# A minibinder against a plant TIR domain

The starting design is a 68-residue helical minibinder, modelled against a TIR domain-containing protein from the mimosoid clade.

Target sequence: MKMGLRTKIWHNVAGSATCDVFINHRTVDTRRTVVRFLYDHLKQRGYKPFLDEENLRPGDRLLDTIDKSIRGCNVGVAVFSPRYSDSYFCLHELSLLVESKKPIIPIFYDVKPSQLRVMGSGIFSCSKKDLKRFNLAIEEAKCIVGLPFDSSKDDWSELVRKASNAVMSKLHDERMMMS

Starting design: MPKSPEQIAFRDLAREFLRRQGEDPDLAELFADAQYGQVSVDDLSDELVLLFEEARDVAVAAMVRARQ

The binder lays helix 3 across the target, from target Thr27 and Val28, past target Tyr88 and Phe89, to target Leu63 and Asp64. The loop leading into that helix meets target Arg31 and Arg32, while helices 1 and 2 reach target Arg61 and Leu62.

All structures and binding outcomes here are computed, not measured. Each trial makes one or more replacements in the incumbent, the best design so far. Residues belong to the binder unless marked as the target's.

## Helix 3 and the loop before it

Problem 1. Is p.Leu44Phe, in the loop, predicted to hold the target more firmly than the starting design does?

Solution. No, far less firmly, so the starting design remains the incumbent. Leu44 makes a backbone hydrogen bond to target Arg31, whereas the variant has no reliable bound pose. Phenylalanine offers the same backbone, so that contact does not explain the loss.

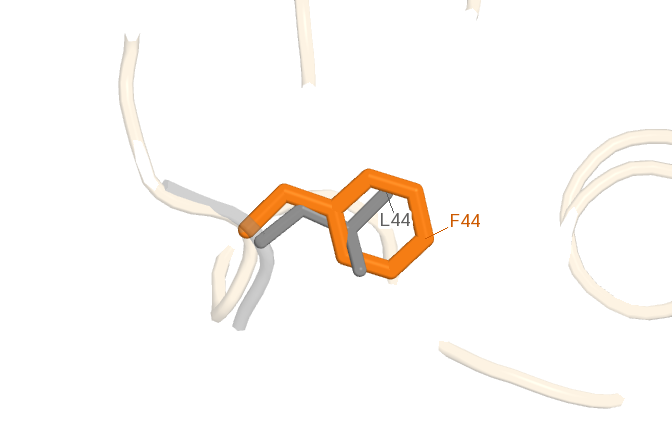
The p.Leu44Phe variant on the incumbent's pose, with the old side chain gray and the new one orange; target residues, blue in close-ups, are too distant to be drawn here. Here and below, any dashes link polar atoms that lie close in one sampled model; the text follows the consensus of the predictions, so the two can differ.

Problem 2. Statement: p.Val60Leu, in helix 3, would impair recognition of the target. True?

Solution. True, predicted recognition is greatly impaired. Val60 rests against the rings of target Tyr88 and Phe89, and with leucine the binder cannot be placed with confidence. Both side chains are hydrophobic, which suggests that the site is sensitive to length and branching.

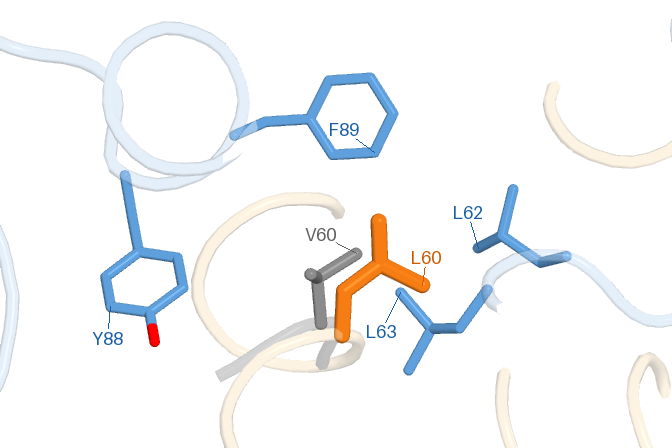
The p.Val60Leu variant on the incumbent's pose, with target Leu62, Leu63, Tyr88 and Phe89.

Problem 3. Does p.Glu53Arg, in helix 3, bring about stronger predicted binding than the incumbent's?

Solution. No, predicted binding weakens sharply. Glu53 forms a salt bridge with target Arg26 and hydrogen bonds to target Thr27 and to the backbone of target Thr27 and Val28. Arginine reverses the charge and cannot accept hydrogen bonds as a carboxylate does, which probably explains why no dependable complex emerges.

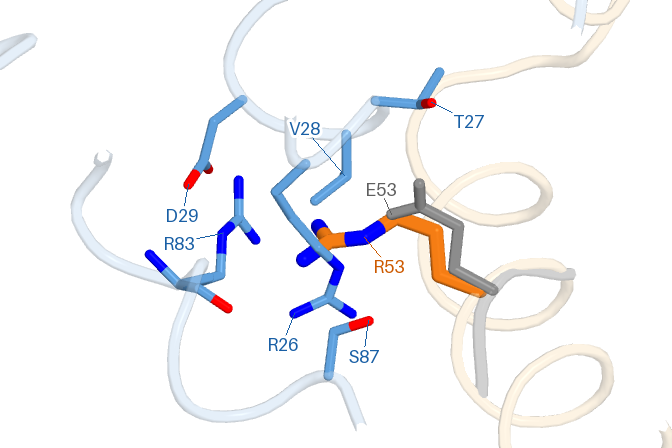
The p.Glu53Arg variant on the incumbent's pose, near target Arg26, Thr27 and Val28.

Problem 4. Is the helix 3 variant p.Arg56Pro expected to be a poorer binder than the incumbent?

Solution. Yes, a far poorer one. Arg56 pairs with target Asp52 and lies against target Phe89, while the variant's position is uncertain. Proline has neither the charge nor the reach for these contacts and, lacking a backbone amide hydrogen, may also distort the helix.

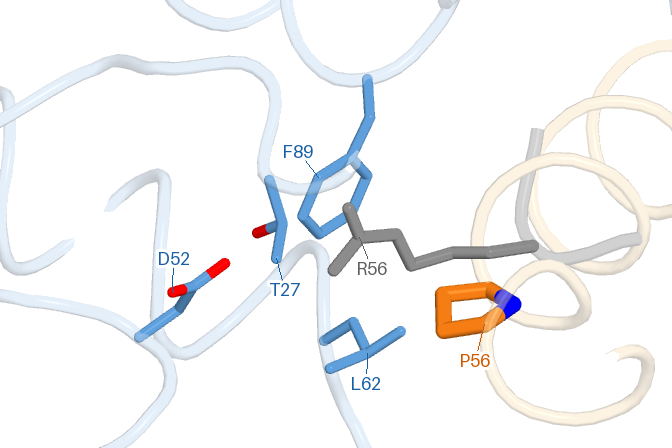
The p.Arg56Pro replacement beside target Thr27, Asp52, Leu62 and Phe89.

Problem 5. Would p.Val41Gln/p.Asp57Ile, in the loop and helix 3, leave the target bound more firmly?

Solution. No, far less firmly in the prediction. Val41 touches target Glu53, and Asp57 hydrogen bonds to target Ser87 and the backbone of target Tyr88 and Phe89. The variant finds no convincing fit. Isoleucine's side chain cannot make those bonds, a plausible cause, although this trial does not separate the replacements.

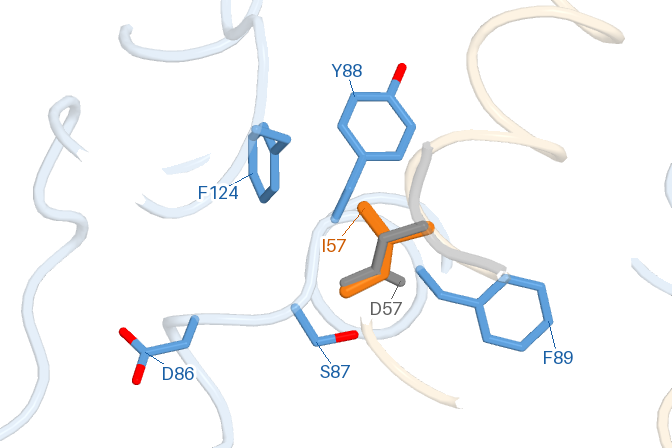
The p.Asp57Ile replacement on the incumbent's pose, near target Ser87, Tyr88 and Phe89.

Problem 6. Statement: p.Met63Leu, late in helix 3, would impair recognition of the target. True?

Solution. Not true; predicted recognition improves, and p.Met63Leu is carried forward in a new incumbent. Met63 has no consistent partner, and the new leucine only grazes the target's own Leu63. Elsewhere, Asp42 no longer sits close to the like charge of target Glu54. Relief of that repulsion may help, as may a less flexible hydrophobic side chain, but the direct contact explains little.

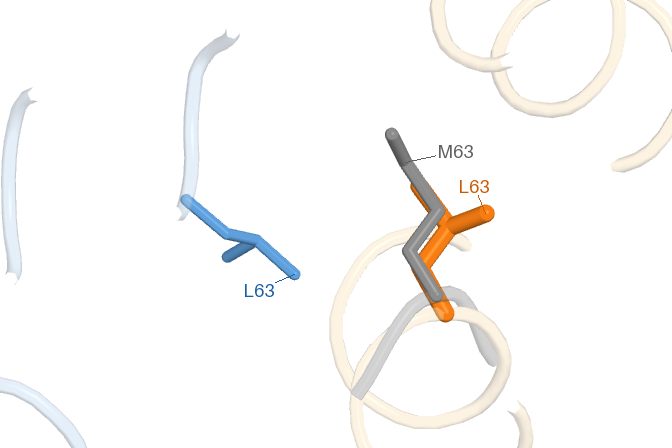
The binder's p.Met63Leu replacement opposite target Leu63.

Problem 7. Does p.Ser45Glu/p.Val49Glu, where the loop joins helix 3, bring about stronger binding?

Solution. No, computed binding weakens greatly, and the pair is dropped. Ser45 merely brushes target Arg31, but Val49 nestles among target Thr27, Val28 and Arg31. The variant has no trustworthy pose. Burying a charge in the valine's place could be costly, though either glutamate might be responsible.

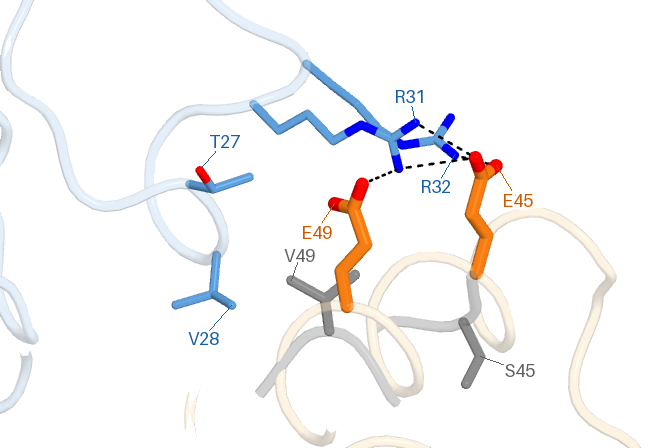
The p.Ser45Glu/p.Val49Glu replacements with target Thr27, Val28, Arg31 and Arg32.

## The middle and C-terminal end of helix 3

Problem 8. Is the p.Asp57Val variant a poorer binder than the incumbent?

Solution. Yes, it is predicted to be much poorer. In the incumbent, Asp57 keeps its hydrogen bonds to target Ser87 and the neighbouring backbone, and also touches target Phe124. Valine alone is enough to leave the docking unresolved. As with isoleucine in trial 5, a nonpolar side chain probably deprives those polar target groups of their partner.

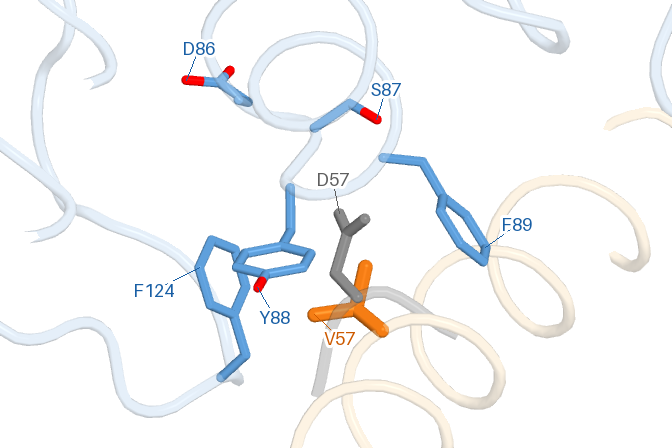
The p.Asp57Val replacement with target Ser87, Tyr88, Phe89 and Phe124.

Problem 9. Might p.Ala61Trp leave the target held more firmly than the incumbent does?

Solution. No, the modelled hold is far less firm. The methyl group of Ala61 sits against target Tyr88, and no credible arrangement is found with tryptophan. Although aromatic rings can stack well, there is probably too little room here for so large a side chain.

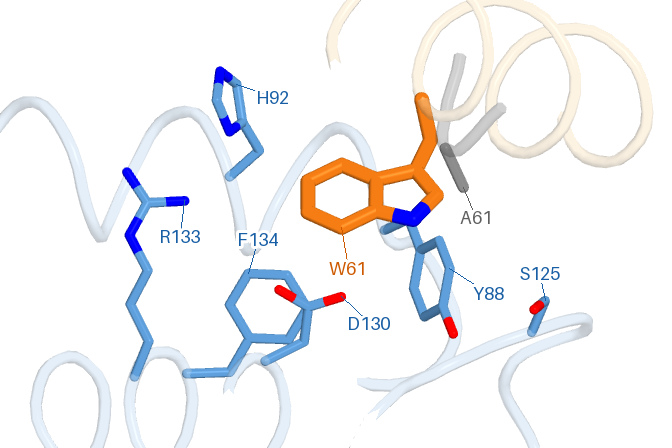
The p.Ala61Trp replacement among target Tyr88, His92, Ser125 and Asp130.

Problem 10. Statement: p.Arg67Gln would impair recognition of the target. True?

Solution. True, predicted recognition suffers badly. Arg67 lies along target Leu63 and forms salt bridges with target Asp64 and Asp67. Glutamine is polar but shorter and neutral. The variant's uncertain placement suggests that this acidic patch needs a positive partner.

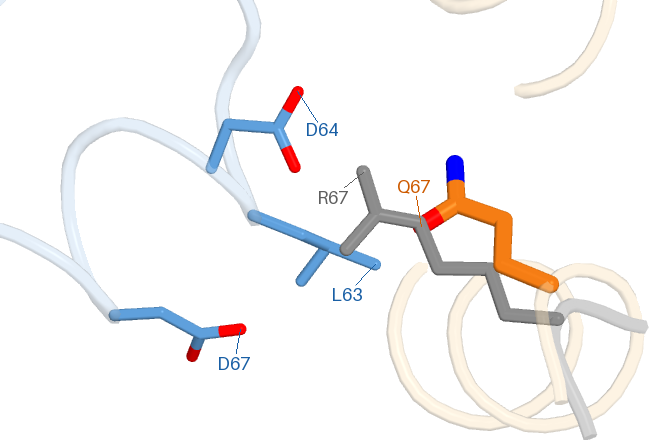
The p.Arg67Gln variant on the incumbent's pose, with target Leu63, Asp64 and Asp67.

Problem 11. Does p.Arg56Trp/p.Arg67Trp produce stronger binding than the incumbent's?

Solution. No, binding is expected to be far weaker. Each arginine combines packing with charge pairing, Arg56 at target Phe89 and Asp52, and Arg67 at target Leu63 and the nearby aspartates. Tryptophan could supply packing but no charge, which may be why no clear binding mode appears. The share due to each replacement is unknown.

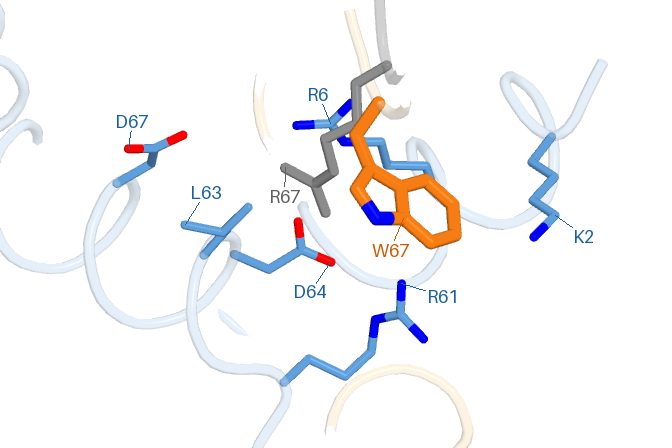
The p.Arg67Trp replacement near target Arg61, Leu63, Asp64 and Asp67.

## The N-terminal region and the ends of helix 3

Problem 12. Is p.Glu6Ile/p.Arg67Asn a poorer binder than the incumbent?

Solution. Yes, a far poorer one by prediction. In the incumbent, Glu6 of helix 1 hydrogen bonds to the backbone of target Leu63, and Arg67 engages target Asp64 and Asp67. Neither new side chain can do the same job, and the variant is not reliably positioned. Losing the arginine's charge fits trial 10, but the effect of Ile6 is not isolated.

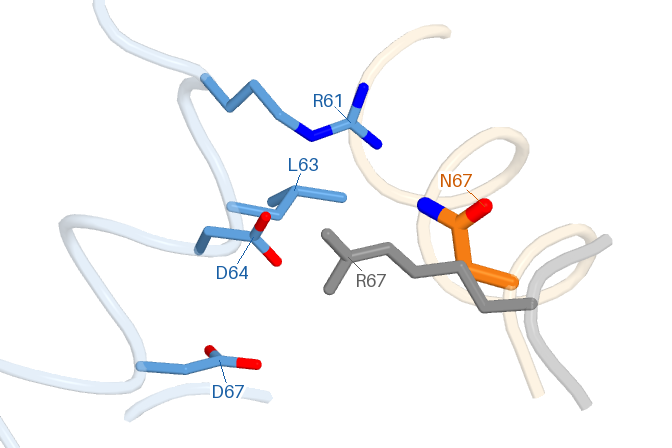
The p.Arg67Asn replacement with target Arg61, Leu63, Asp64 and Asp67.

Problem 13. Would p.Asp46Gln, at the start of helix 3, leave the target bound more firmly?

Solution. No, much less firmly, as modelled. Asp46 forms a salt bridge with target Arg31, and with glutamine the complex is poorly defined. A neutral amide probably cannot stand in for the negative charge on this arginine-rich stretch of the target.

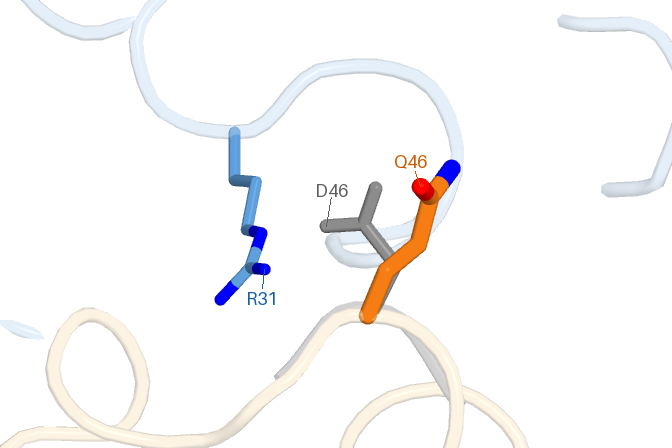
The p.Asp46Gln variant on the incumbent's pose, with target Arg31.

Problem 14. Statement: p.Ser4Asp, in the loop before helix 1, would impair recognition of the target. True?

Solution. True, computed recognition is severely impaired. Ser4 has no lasting contact with the target, yet the variant yields no dependable pose. The contacts do not explain this result.

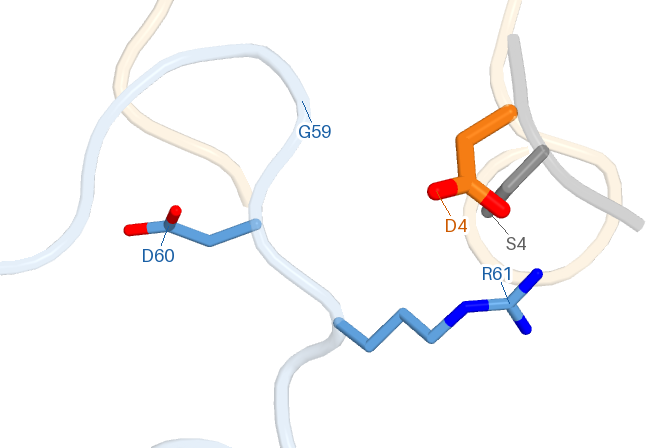
The p.Ser4Asp variant on the incumbent's pose, with target Gly59, Asp60 and Arg61.

## Around target Leu62 and Arg31

Problem 15. Does p.Gln35Leu/p.Leu44Phe, in helix 2 and the following loop, bring about stronger binding?

Solution. Yes, much stronger binding is predicted, and both replacements join the incumbent. Leu35 lies against target Leu62 as Gln35 did, perhaps with a better hydrophobic match. Phe44 keeps the backbone hydrogen bond to target Arg31 and also bonds to target Arg32, which the backbone of Asp42 releases. Phe17 shifts from target Ile123 to target Phe124, which Gln21 now also touches, and Tyr36 gives up target Leu62 and gains target Arg57.

Since p.Leu44Phe alone fares so badly in trial 1, its effect may depend on its companions, here Leu35 and the inherited Leu63. Leu35 is not tested separately, so the credit belongs to the pair.

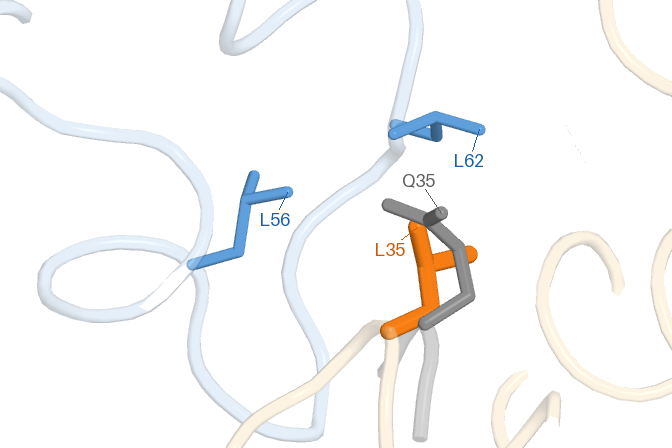
The p.Gln35Leu replacement with target Leu56 and Leu62.

Problem 16. Is the loop variant p.Ser45Arg a poorer binder than the incumbent?

Solution. Yes, it is predicted to be far poorer and is set aside. Ser45 only skims target Arg31, and arginine leaves the binder without a settled position. Charge repulsion is conceivable, but glutamate here is also part of a losing pair in trial 7. A need for a small residue at the entrance to helix 3 would fit both results.

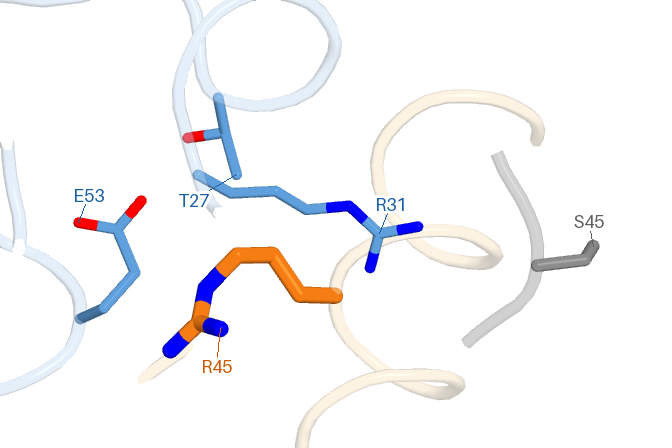
The p.Ser45Arg variant on the incumbent's pose, with target Thr27, Arg31 and Glu53.

Problem 17. Might p.Ala59Phe, in helix 3, leave the target held more firmly than the incumbent does?

Solution. Yes, more firmly in the prediction, and the variant becomes the incumbent. Ala59 makes no regular contact, whereas phenylalanine reaches target Leu62, plausibly covering hydrophobic surface that a methyl group cannot. Tyr36 gains target Leu56, Asp42 regains its backbone hydrogen bond to target Arg32, and the salt bridge from Arg56 to target Asp52 returns. In exchange, packing is lost between Leu35 and target Leu62, Tyr36 and target Asp60, and Val64 and target Leu63.

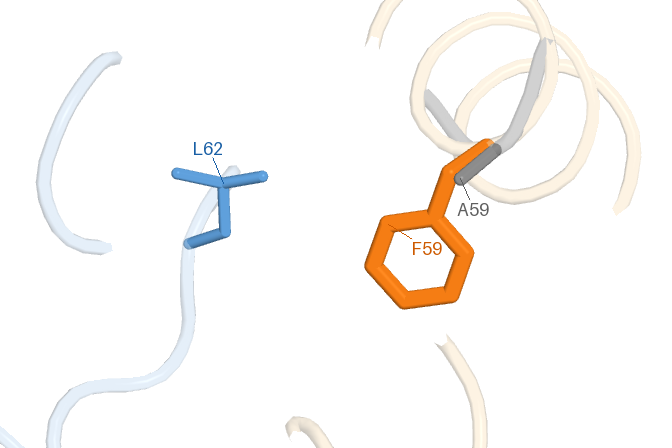
The p.Ala59Phe replacement with target Leu62.

Problem 18. Statement: p.Leu35His/p.Leu63Ala, in helices 2 and 3, would impair recognition of the target. True?

Solution. True, predicted recognition is greatly impaired, and the incumbent stands. His35 rests on target Leu62, where Leu35 only grazes target Leu56 and Leu62. The binder's Leu63 covers both target Leu62 and Leu63, but alanine keeps only the latter, which Val64 now also touches. Glu6 loses its packing with target Leu62, and Gln21 and Glu54 lose theirs with target Phe124. Thinner coverage of these hydrophobic residues may explain the decline, though neither replacement can be blamed alone.

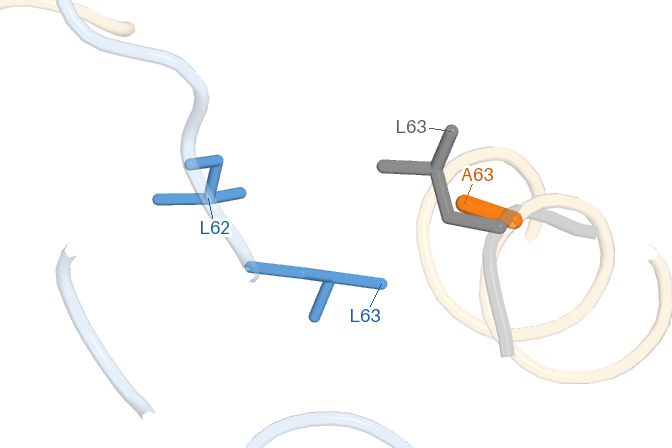
The binder's p.Leu63Ala replacement with target Leu62 and Leu63.

## The whole interface

The best design overall is the one from trial 17, carrying p.Gln35Leu/p.Leu44Phe/p.Ala59Phe/p.Met63Leu. Its interface is modelled with confidence, and its predicted binding is far better than the starting design's.

Final design: MPKSPEQIAFRDLAREFLRRQGEDPDLAELFADALYGQVSVDDFSDELVLLFEEARDVFVAALVRARQ

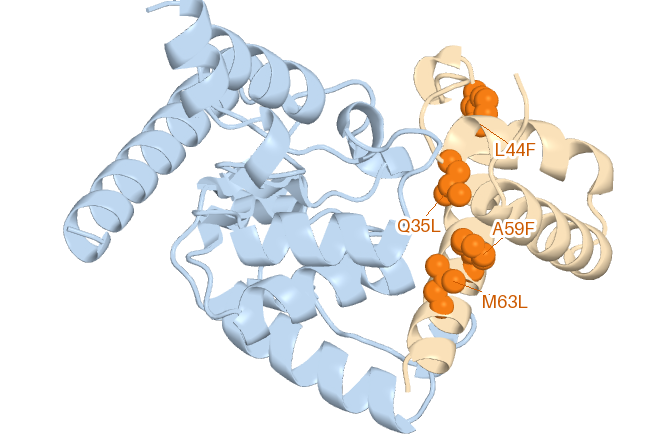
The final complex, with the target pale blue, the binder pale orange and the side chains that differ from the start as orange spheres.

The predictions favor a binder whose helix 3 carries the interface with well-matched polar groups. Carboxylates suit position 46, facing target Arg31, position 53, facing target Arg26 and the adjacent backbone, and position 57, facing target Ser87 and the backbone beyond it. Arginines suit positions 56 and 67, opposite target aspartates. Between them, compact nonpolar side chains fit at position 49, against target Thr27 and Val28, and at 60 and 61, against target Tyr88.

The predicted gains come from hydrophobic replacements around that core: phenylalanine at 59 and leucine at 63, facing the target's Leu62 and Leu63 patch, and leucine at 35 together with phenylalanine at 44. The predictions argue against neutralizing or reversing the paired charges, putting proline in helix 3, enlarging positions 60 and 61, or assuming that Ser4 and Ser45 are free to change because they make so little contact.